Engineer: What is the target, and where does the binder sit on it?

Analyst: It is a DNA-directed DNA polymerase from Vibrio, possibly just one domain. The site runs across several strands into neighbouring loops and helices, mixing hydrophobic surface with acidic residues.

Engineer: The target sequence is MFEQYIKPNFDRKIIHIDMDCFYAAVEMRDFPQYRGRPLAVGGNEAQRGVLSTCNYEARKFGIRSAMPTAQAKKLCPQLLVVPGRMQVYKDVSAQIRAIFARYTKIIEPLSLDEAYLDVTECTHYKGSATLIAEAIRKDILDETGLTASAGVAQSSFWPR

The starting design, a 63-residue minibinder, is SILEEAIELLKKLPDRQRRQSKRIMEDILRSFGPNDENAARFLKWIFRRRLEKSFDDRFFEDQ

Modelled complex:
């Protein structure tokens, strides 16, 4: 078996993108009556469900992802819990990945709403990883109505 | 160190996400070098985001 040696690329620019409150944000986009109210996507408490995601309003009550739905309802009796629409989330995921492809071919998808992108060879914005990340976030917002968060890493190019 | 902090966050992730996050850490450290502080801050940010979003996808497996 041959060992693969990956040579360090001291000029690499990596962007990590993840969607904010992904499933809940999609539901609030599509159902305006959910906006401004504590909302979670998850399983019904009668079926011993757990929450997938929740919006900011729900987080104020101490509700978090992976919390049992019954526990969340005790913290916030007015919590709206919806079962989710997986095909819609898959469709949005495909849409955001198409946006990523405008900037780089080197895309590592991590989940439906999360990826990291190697933008080292991207010439947009004179190769500014920060501006590329901001442009990706703007494209996502403009085209899906949803917000994303980004982190940027660039290696030191010139160690002494 | 910042990398030690990132590793502590990694250890708190559910098994499924922890395995993937370990691969992410290995890829990033290989690419930037094991002592690059920007890489360590990046990993810490990712793992903190993933810990906040940690979620068992079991309720969607039947979809």
């Amino acid at each position: 078996m041959f060992e693969q040696y990956i040579k360090p690329n001291f000029d690499r620019k990596i962007i990590h993108i993840d969607m904010d409150c992904f499933y809940a944000a999609v539901e609030m986009r599509d159902f305006p009556q959910y906006r401004g109210r504590p909302l979670a996507v998850g399983g019904n408490e009668a079926q011993r469900g757990v929450l997938s995601t929740c919006n900011y309003e729900a987080r104020k009550f101490g509700i978090r992802s992976a919390m049992p739905t019954a526990q969340a309802k005790k913290l916030c009796p007015q919590l709206l819990v919806v079962p989710g629409r997986m095909q819609v989330y898959k469709d949005v995921s495909a849409q955001i990945r198409a946006i990523f492809a405008r900037y780089t071919k080197i895309i590592e998808p991590l989940s439906l709403d999360e990826a990291y992108l190697d933008v080292t060879e991207c010439t947009h914005y004179k190769g500014s990883a920060t501006l590329i990340a901001e442009a990706i976030r703007k494209d996502i917002l403009d085209e899906t109505g949803l917000t994303a968060s980004a982190g940027v890493a660039q290696s030191s190019f010139w160690p002494r | 160190s910042i990398l030690e902090e990132a590793i502590e966050l990694l250890k708190k992730l559910p098994d499924r996400q922890r395995r993937q996050s370990k691969r992410i850490m290995e890829d990033i450290l290989r690419s930037f070098g094991p002592n690059d502080e920007n890489a360590a801050r990046f990993l810490k940010w990712i793992f903190r985001r993933r810990l906040e979003k940690s979620f068992d996808d079991r309720f969607f497996e039947d979809q």

How do we judge mutations?

Analyst: Every structure and every effect on binding comes from computation, not experiment. Each round is compared with the template, the best design so far. At the start, the binder meets the target mainly through its second and third helices.

Engineer: Round 1 combines aspartate 36 to histidine, arginine 49 to aspartate and phenylalanine 55 to threonine. Does that weaken or strengthen the grip?

Analyst: It is predicted to weaken it greatly, and no reliable pose emerges. In the template, Asp36 hydrogen-bonds to the backbone of target Ser156, Arg49 forms salt bridges with target Asp18 and Asp20, and Phe55 rests on target Ala66. Another aspartate would plausibly be repelled by that acidic pair, but no single mutation can be blamed.

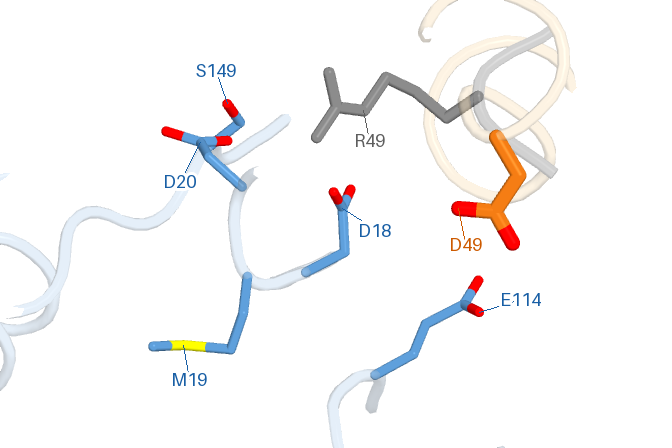
Arginine 49 to aspartate, laid onto the earlier pose near target Asp18 and Asp20, with the old side chain gray, the new one orange and target residues blue. Throughout, dashed lines are the polar contacts of just the one model drawn; the discussion ignores those that don't recur across predictions.

Engineer: Is the phenylalanine 32 to tryptophan variant a stronger binder?

Analyst: No, it is predicted to be weaker. Binder Phe32 lies against target Arg12, Ile14, Ala153, Gln154 and Ser155. With tryptophan the pose becomes uncertain, perhaps because the double ring is too bulky for that space.

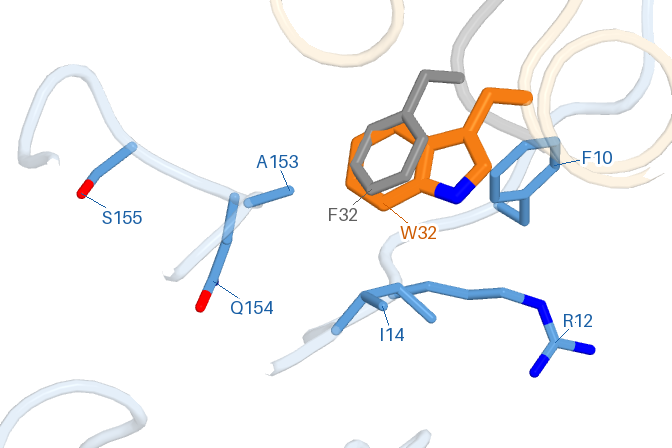
Phenylalanine 32 to tryptophan, beside target Arg12, Ile14 and Ala153.

Engineer: Comment on whether arginine 49 to tyrosine favours or disfavours binding.

Analyst: It disfavours binding in the prediction, and the binder has no dependable placement. Neutral tyrosine cannot replace arginine's salt bridges to target Asp18 and Asp20, which suggests that positive charge matters here.

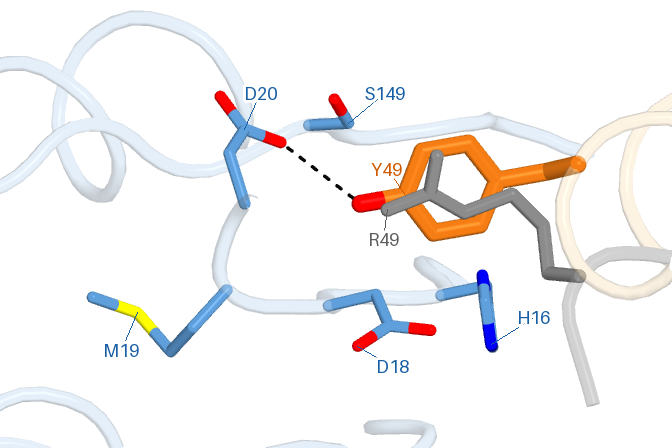
Arginine 49 to tyrosine, near target His16, Asp18 and Asp20.

Engineer: What's the effect of glutamate 52 to methionine?

Analyst: Neutral, as modelled, so the template stands. Binder Glu52 only grazes target Arg59 and Ser65, and methionine merely brushes Arg59. Neither side chain appears to contribute much.

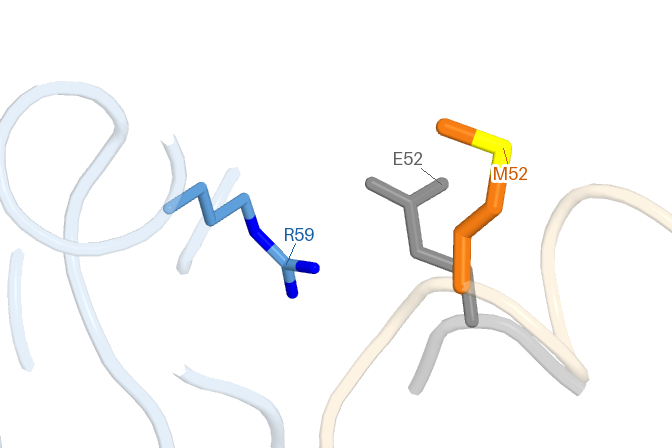
Glutamate 52 to methionine, next to target Arg59.

Engineer: Does aspartate 36 to asparagine loosen or tighten the grip?

Analyst: It is predicted to tighten it greatly, and this becomes the template. The local contacts don't explain why: this loop residue loses its hydrogen bond to target Ser156 and only skims Gln154 and Ser155. The gains are in the binder's second helix, where Arg23 and Asp27 form salt bridges with target Glu108 and Arg12 respectively, and Ile28 settles on target Tyr116. Removing the loop's charge may let that helix seat better.

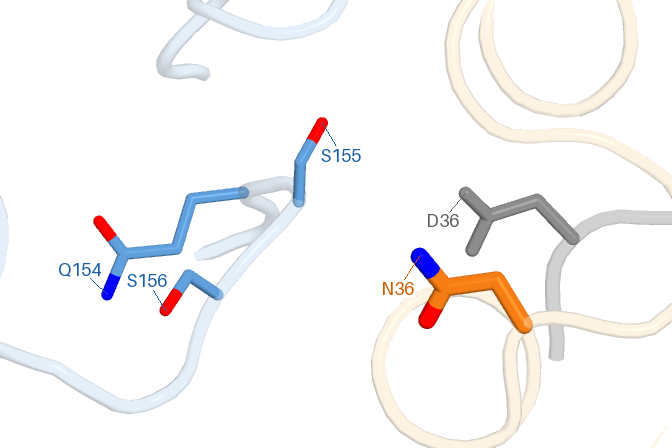
Aspartate 36 to asparagine, alongside target Gln154, Ser155 and Ser156.

Engineer: Is the serine 54 to alanine variant a stronger binder?

Analyst: Yes, it is predicted to be stronger, and Ala54 joins Asn36 in the template. Neither serine nor alanine keeps a steady contact with the target. Nearby, however, binder Arg50, Lys53 and Asp56 gain packing on target Leu110, Asp18 and Thr53, respectively. Alanine suits helices better than serine, so it may steady the third helix.

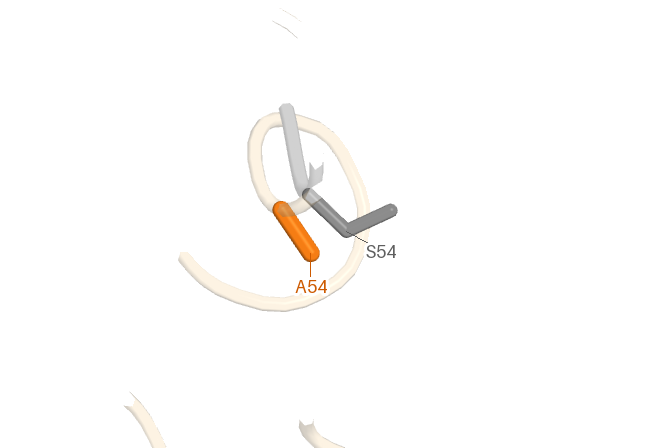
Serine 54 to alanine, with no target residue near enough to draw.

Engineer: Does glutamine 20 to serine favour or disfavour binding?

Analyst: Neither, by the prediction, so glutamine stays. Binder Gln20 leans on target Leu110 and hydrogen-bonds to its backbone, whereas the shorter serine hardly reaches it. Binder Phe59 also loses touch with target Val50. These contacts appear dispensable.

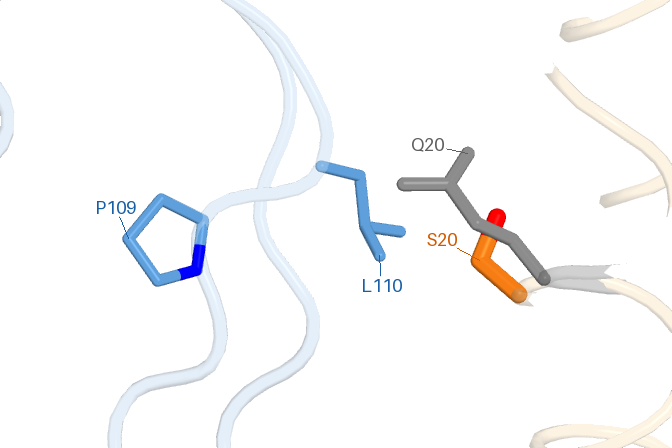
Glutamine 20 to serine, near target Pro109 and Leu110.

Engineer: What's the effect of isoleucine 28 to arginine?

Analyst: Negative, and strongly so in the prediction, with no trustworthy pose. From the second helix, Ile28 packs against target Ile14 and Tyr116. A long, charged side chain is probably costly to bury on that hydrophobic patch.

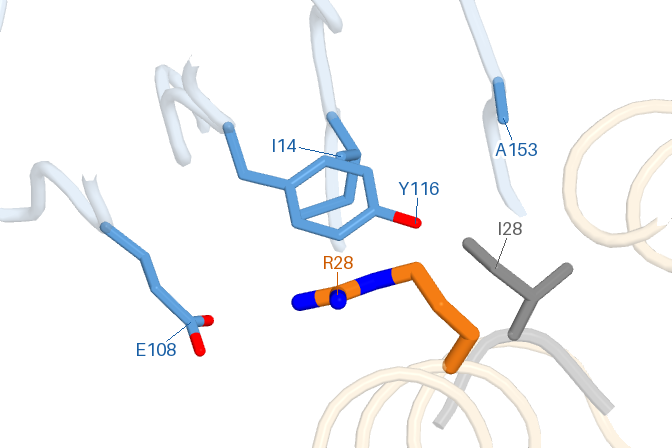
Isoleucine 28 to arginine, among target Ile14, Glu108, Tyr116 and Ala153.

Engineer: Does phenylalanine 60 to tyrosine weaken or strengthen the grip?

Analyst: The predicted grip weakens. Near the end of the third helix, Phe60 nestles among target Tyr23, Val41, Met86 and Tyr89, while tyrosine holds no lasting contact. Binder Arg50, Lys53 and Phe59 lose some packing too. The hydrophobic pocket may have no room or partner for the added hydroxyl.

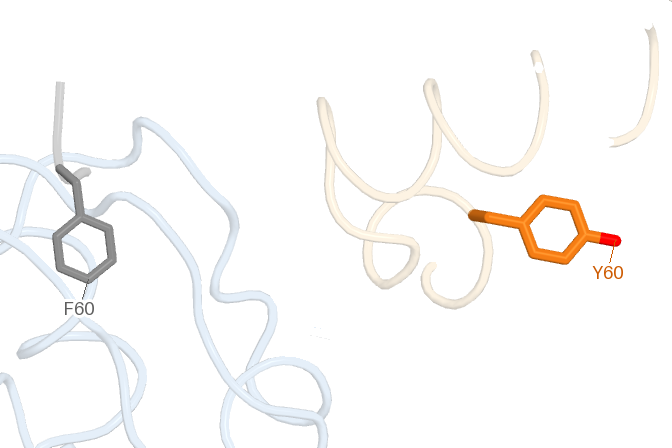
Phenylalanine 60 to tyrosine, with the old binder laid onto the new pose and no target residue close enough to draw.

Engineer: Is the arginine 50 to asparagine variant a stronger binder?

Analyst: No, it is expected to be far weaker. Binder Arg50 lies along target Leu110 and Glu114 and forms a salt bridge with the glutamate. Asparagine keeps only a hydrogen bond to Glu114. Binder Gln20 and Arg49 also lose hydrogen bonds, to target Leu110 and Ser149 respectively. Arginine's reach and charge both seem useful.

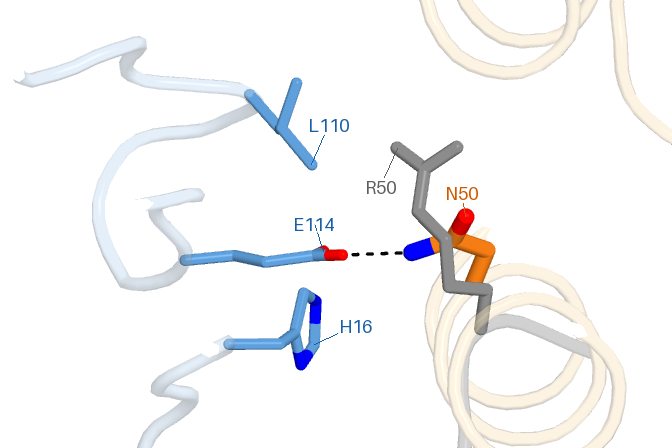
Arginine 50 to asparagine, facing target His16, Leu110 and Glu114.

Engineer: Comment on whether phenylalanine 60 to asparagine favours binding.

Analyst: It disfavours binding, as computed. Asparagine makes no steady contact with the pocket that held phenylalanine, and the pose shifts. Binder Arg50 loses its packing on target Leu110, while Lys53 loses its packing on target Asp18 and its hydrogen bond to Met19. Together with the tyrosine result, this suggests the pocket prefers a wholly nonpolar side chain.

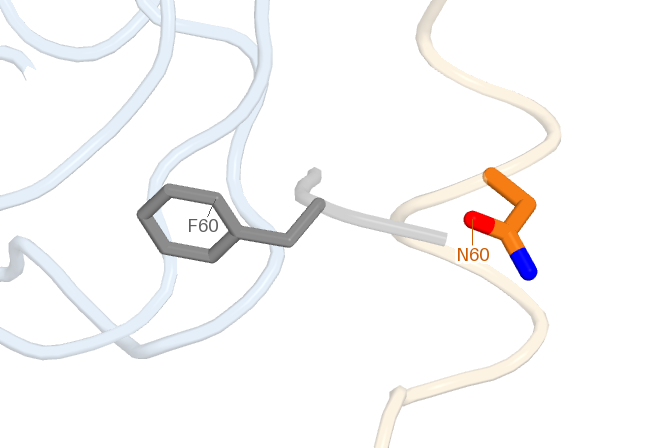
Phenylalanine 60 to asparagine, with the old binder overlaid on the new pose and no target residue within drawing range.

Engineer: What's the joint effect of phenylalanine 32 to methionine, isoleucine 46 to methionine and aspartate 56 to glutamine?

Analyst: Positive in the prediction, and all three enter the template. Met32 keeps phenylalanine's contacts and adds target Ile14, which Phe32 no longer packs on in the preceding template. Met46 sits on target His16, as isoleucine does. Gln56 retains contacts with target Ser52 and Thr53 but swaps a hydrogen bond to Ser65 for one to Asp113, an acidic partner plausibly better suited to an amide. Binder Lys53 gains packing on target Glu114 as Arg50 loses it, and Ile28 leaves target Ile14. This round cannot apportion the credit.

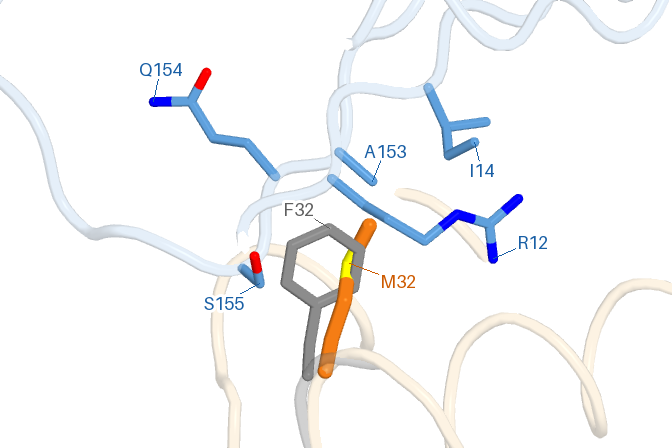
Phenylalanine 32 to methionine, against target Arg12, Ile14 and Ala153.

Engineer: Does glutamine 20 to alanine weaken or strengthen the grip?

Analyst: Neither; the predicted grip is essentially unchanged, and the template is kept. Here binder Gln20 only grazes target Pro109 and Leu110, so alanine gives up little by losing contact. Binder Arg50 picks up a hydrogen bond to the Leu110 backbone. As with serine, the position looks tolerant.

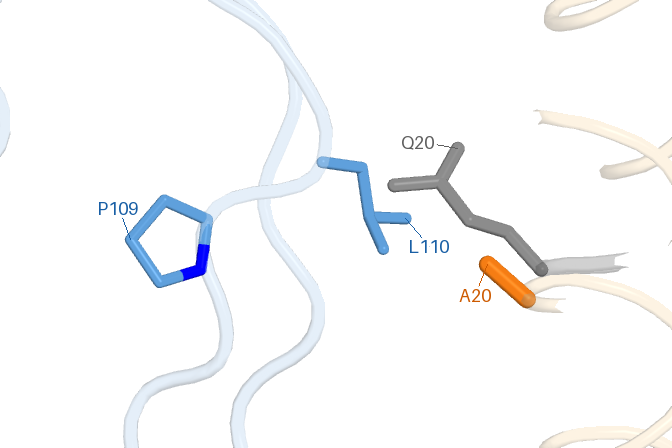
Glutamine 20 to alanine, beside target Pro109 and Leu110.

Engineer: Is the methionine 32 to phenylalanine variant a stronger binder?

Analyst: No, it is predicted to bind about as well, so Met32 remains. Both side chains touch the same target residues, and with phenylalanine, binder Ile28 and Phe42 gain packing on target Ile14 and Tyr116, respectively. This reversal suggests that round 12's gain comes from Met46, Gln56 or both.

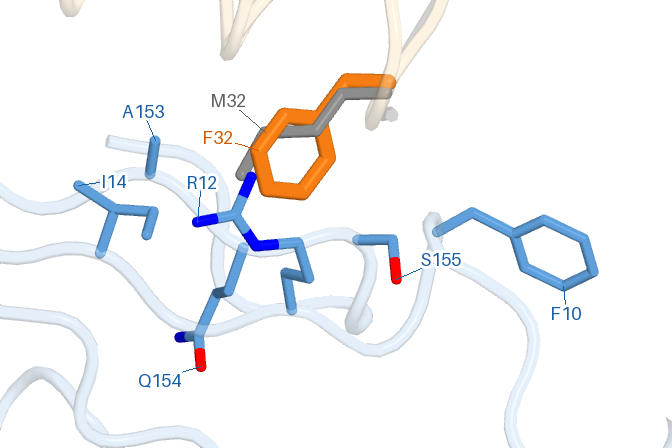
Methionine 32 to phenylalanine, near target Phe10, Arg12, Ile14 and Ala153.

Engineer: Does lysine 53 to proline favour or disfavour binding?

Analyst: It heavily disfavours predicted binding. Binder Lys53 forms salt bridges with target Asp18 and Asp113, packs on Asp18 and Glu114, and hydrogen-bonds to the Met19 backbone. Proline instead meets target Arg59 in a shifted pose. Binder Phe55 and Asp57 find new contacts, but the second helix loses its polar links to target Arg12 and Glu108. Proline removes the charge and probably distorts the third helix, and either could hurt.

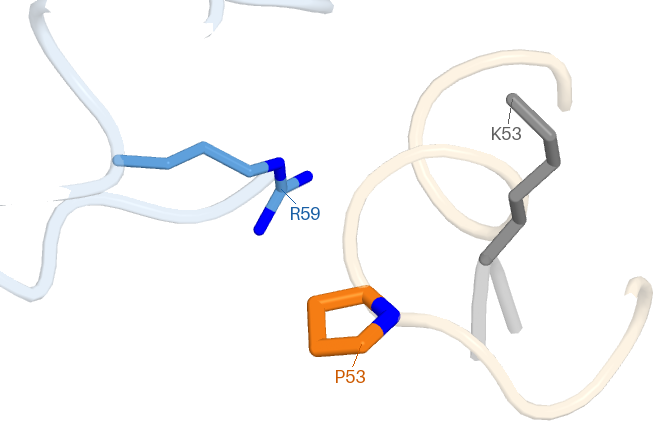
Lysine 53 to proline, with the old binder laid onto the new pose beside target Arg59.

Engineer: What's the effect of phenylalanine 42 to asparagine?

Analyst: Negative, by a wide predicted margin, and the pose is no longer reliable. Binder Phe42 covers target Ile14, His16, Gly151, Val152 and Ala153 on the strands. The small glycine and alanine presumably leave room for a broad ring, which a short, polar side chain cannot replace.

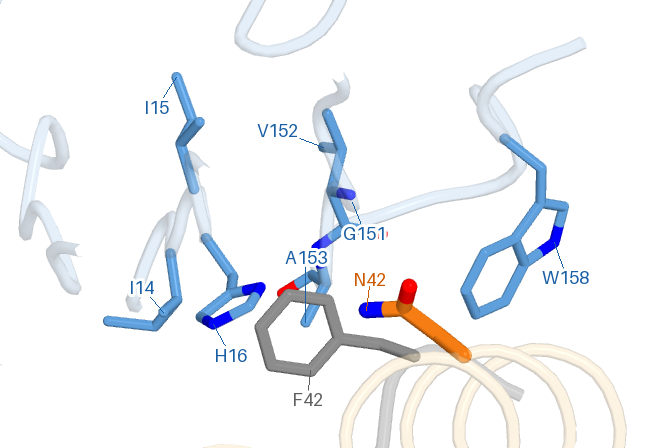
Phenylalanine 42 to asparagine, over target Ile14, His16, Gly151 and Ala153.

Engineer: Does asparagine 38 to serine loosen or tighten the grip?

Analyst: Neither, as modelled, so asparagine stays. Binder Asn38, in the third helix, hydrogen-bonds to the backbone of target Val152 and Gln154. Serine retains the bond to Gln154, which appears sufficient.

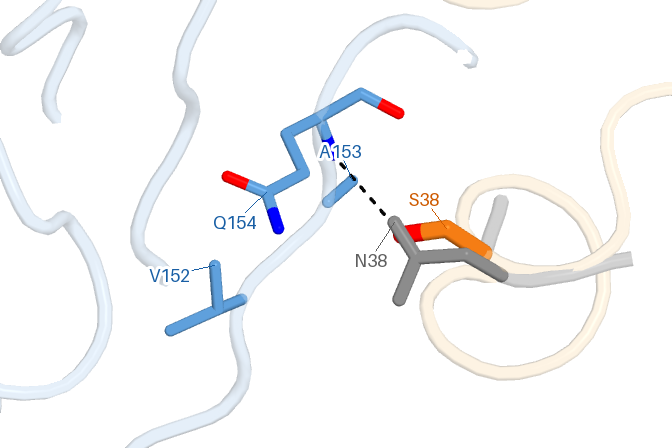
Asparagine 38 to serine, beside target Val152, Ala153 and Gln154.

Engineer: Is the isoleucine 24 to methionine variant a stronger binder?

Analyst: No, predicted binding is about the same, and isoleucine is retained. Both reach from the second helix onto target Leu110 and Tyr116, so the patch seems to accept either hydrophobic shape.

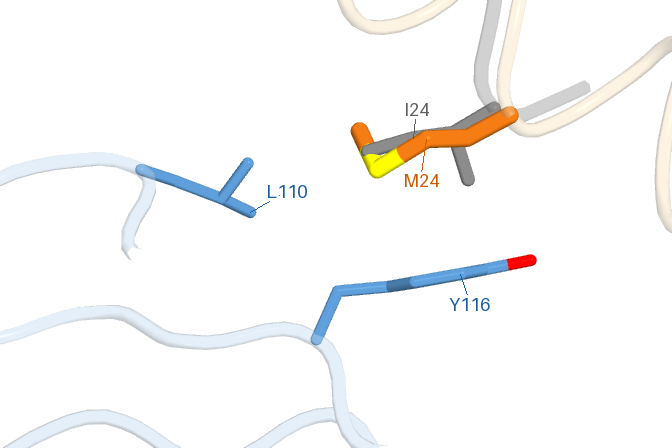
Isoleucine 24 to methionine, against target Leu110 and Tyr116.

Engineer: Which design is best overall?

Analyst: The template from round 12, carrying Met32, Asn36, Met46, Ala54 and Gln56. It has a confidently modelled interface and is predicted to bind far better than the start.

Its sequence is SILEEAIELLKKLPDRQRRQSKRIMEDILRSMGPNNENAARFLKWMFRRRLEKAFQDRFFEDQ

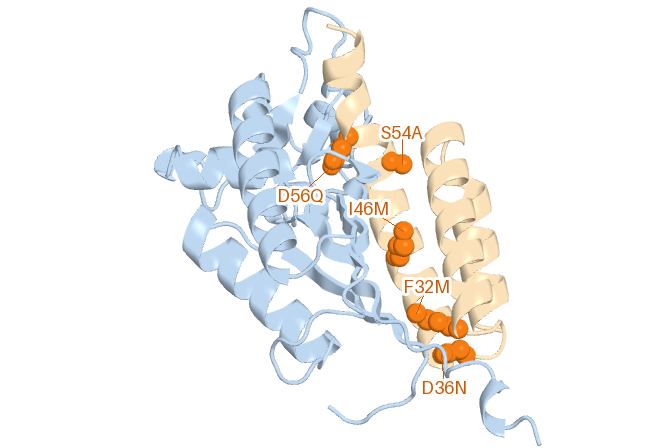
The whole final complex, with the target pale blue, the binder pale orange and side chains that differ from the start as orange spheres.

Engineer: What does this target want from a binder?

Analyst: The predictions favour hydrophobic cover for its strands: a broad ring at binder position 42, nonpolar side chains at 24 and 28, and methionine or phenylalanine at 32. Binder Trp45 and Met46 also pack on target His16, though neither is tested alone. At the far end, phenylalanine at 60 suits the pocket around target Tyr23, Val41 and Met86.

They also favour long, positive side chains at binder positions 49, 50 and 53, facing target Asp18, Asp20, Asp113 and Glu114. In the binder, asparagine beats aspartate at 36 and alanine beats serine at 54, apparently indirectly, while 20, 38 and 52 tolerate the substitutions tried.

The predictions argue against tryptophan at 32, arginine at 28, polar groups at 42 or 60, proline at 53, and removing the positive charges that face the target's acidic cluster.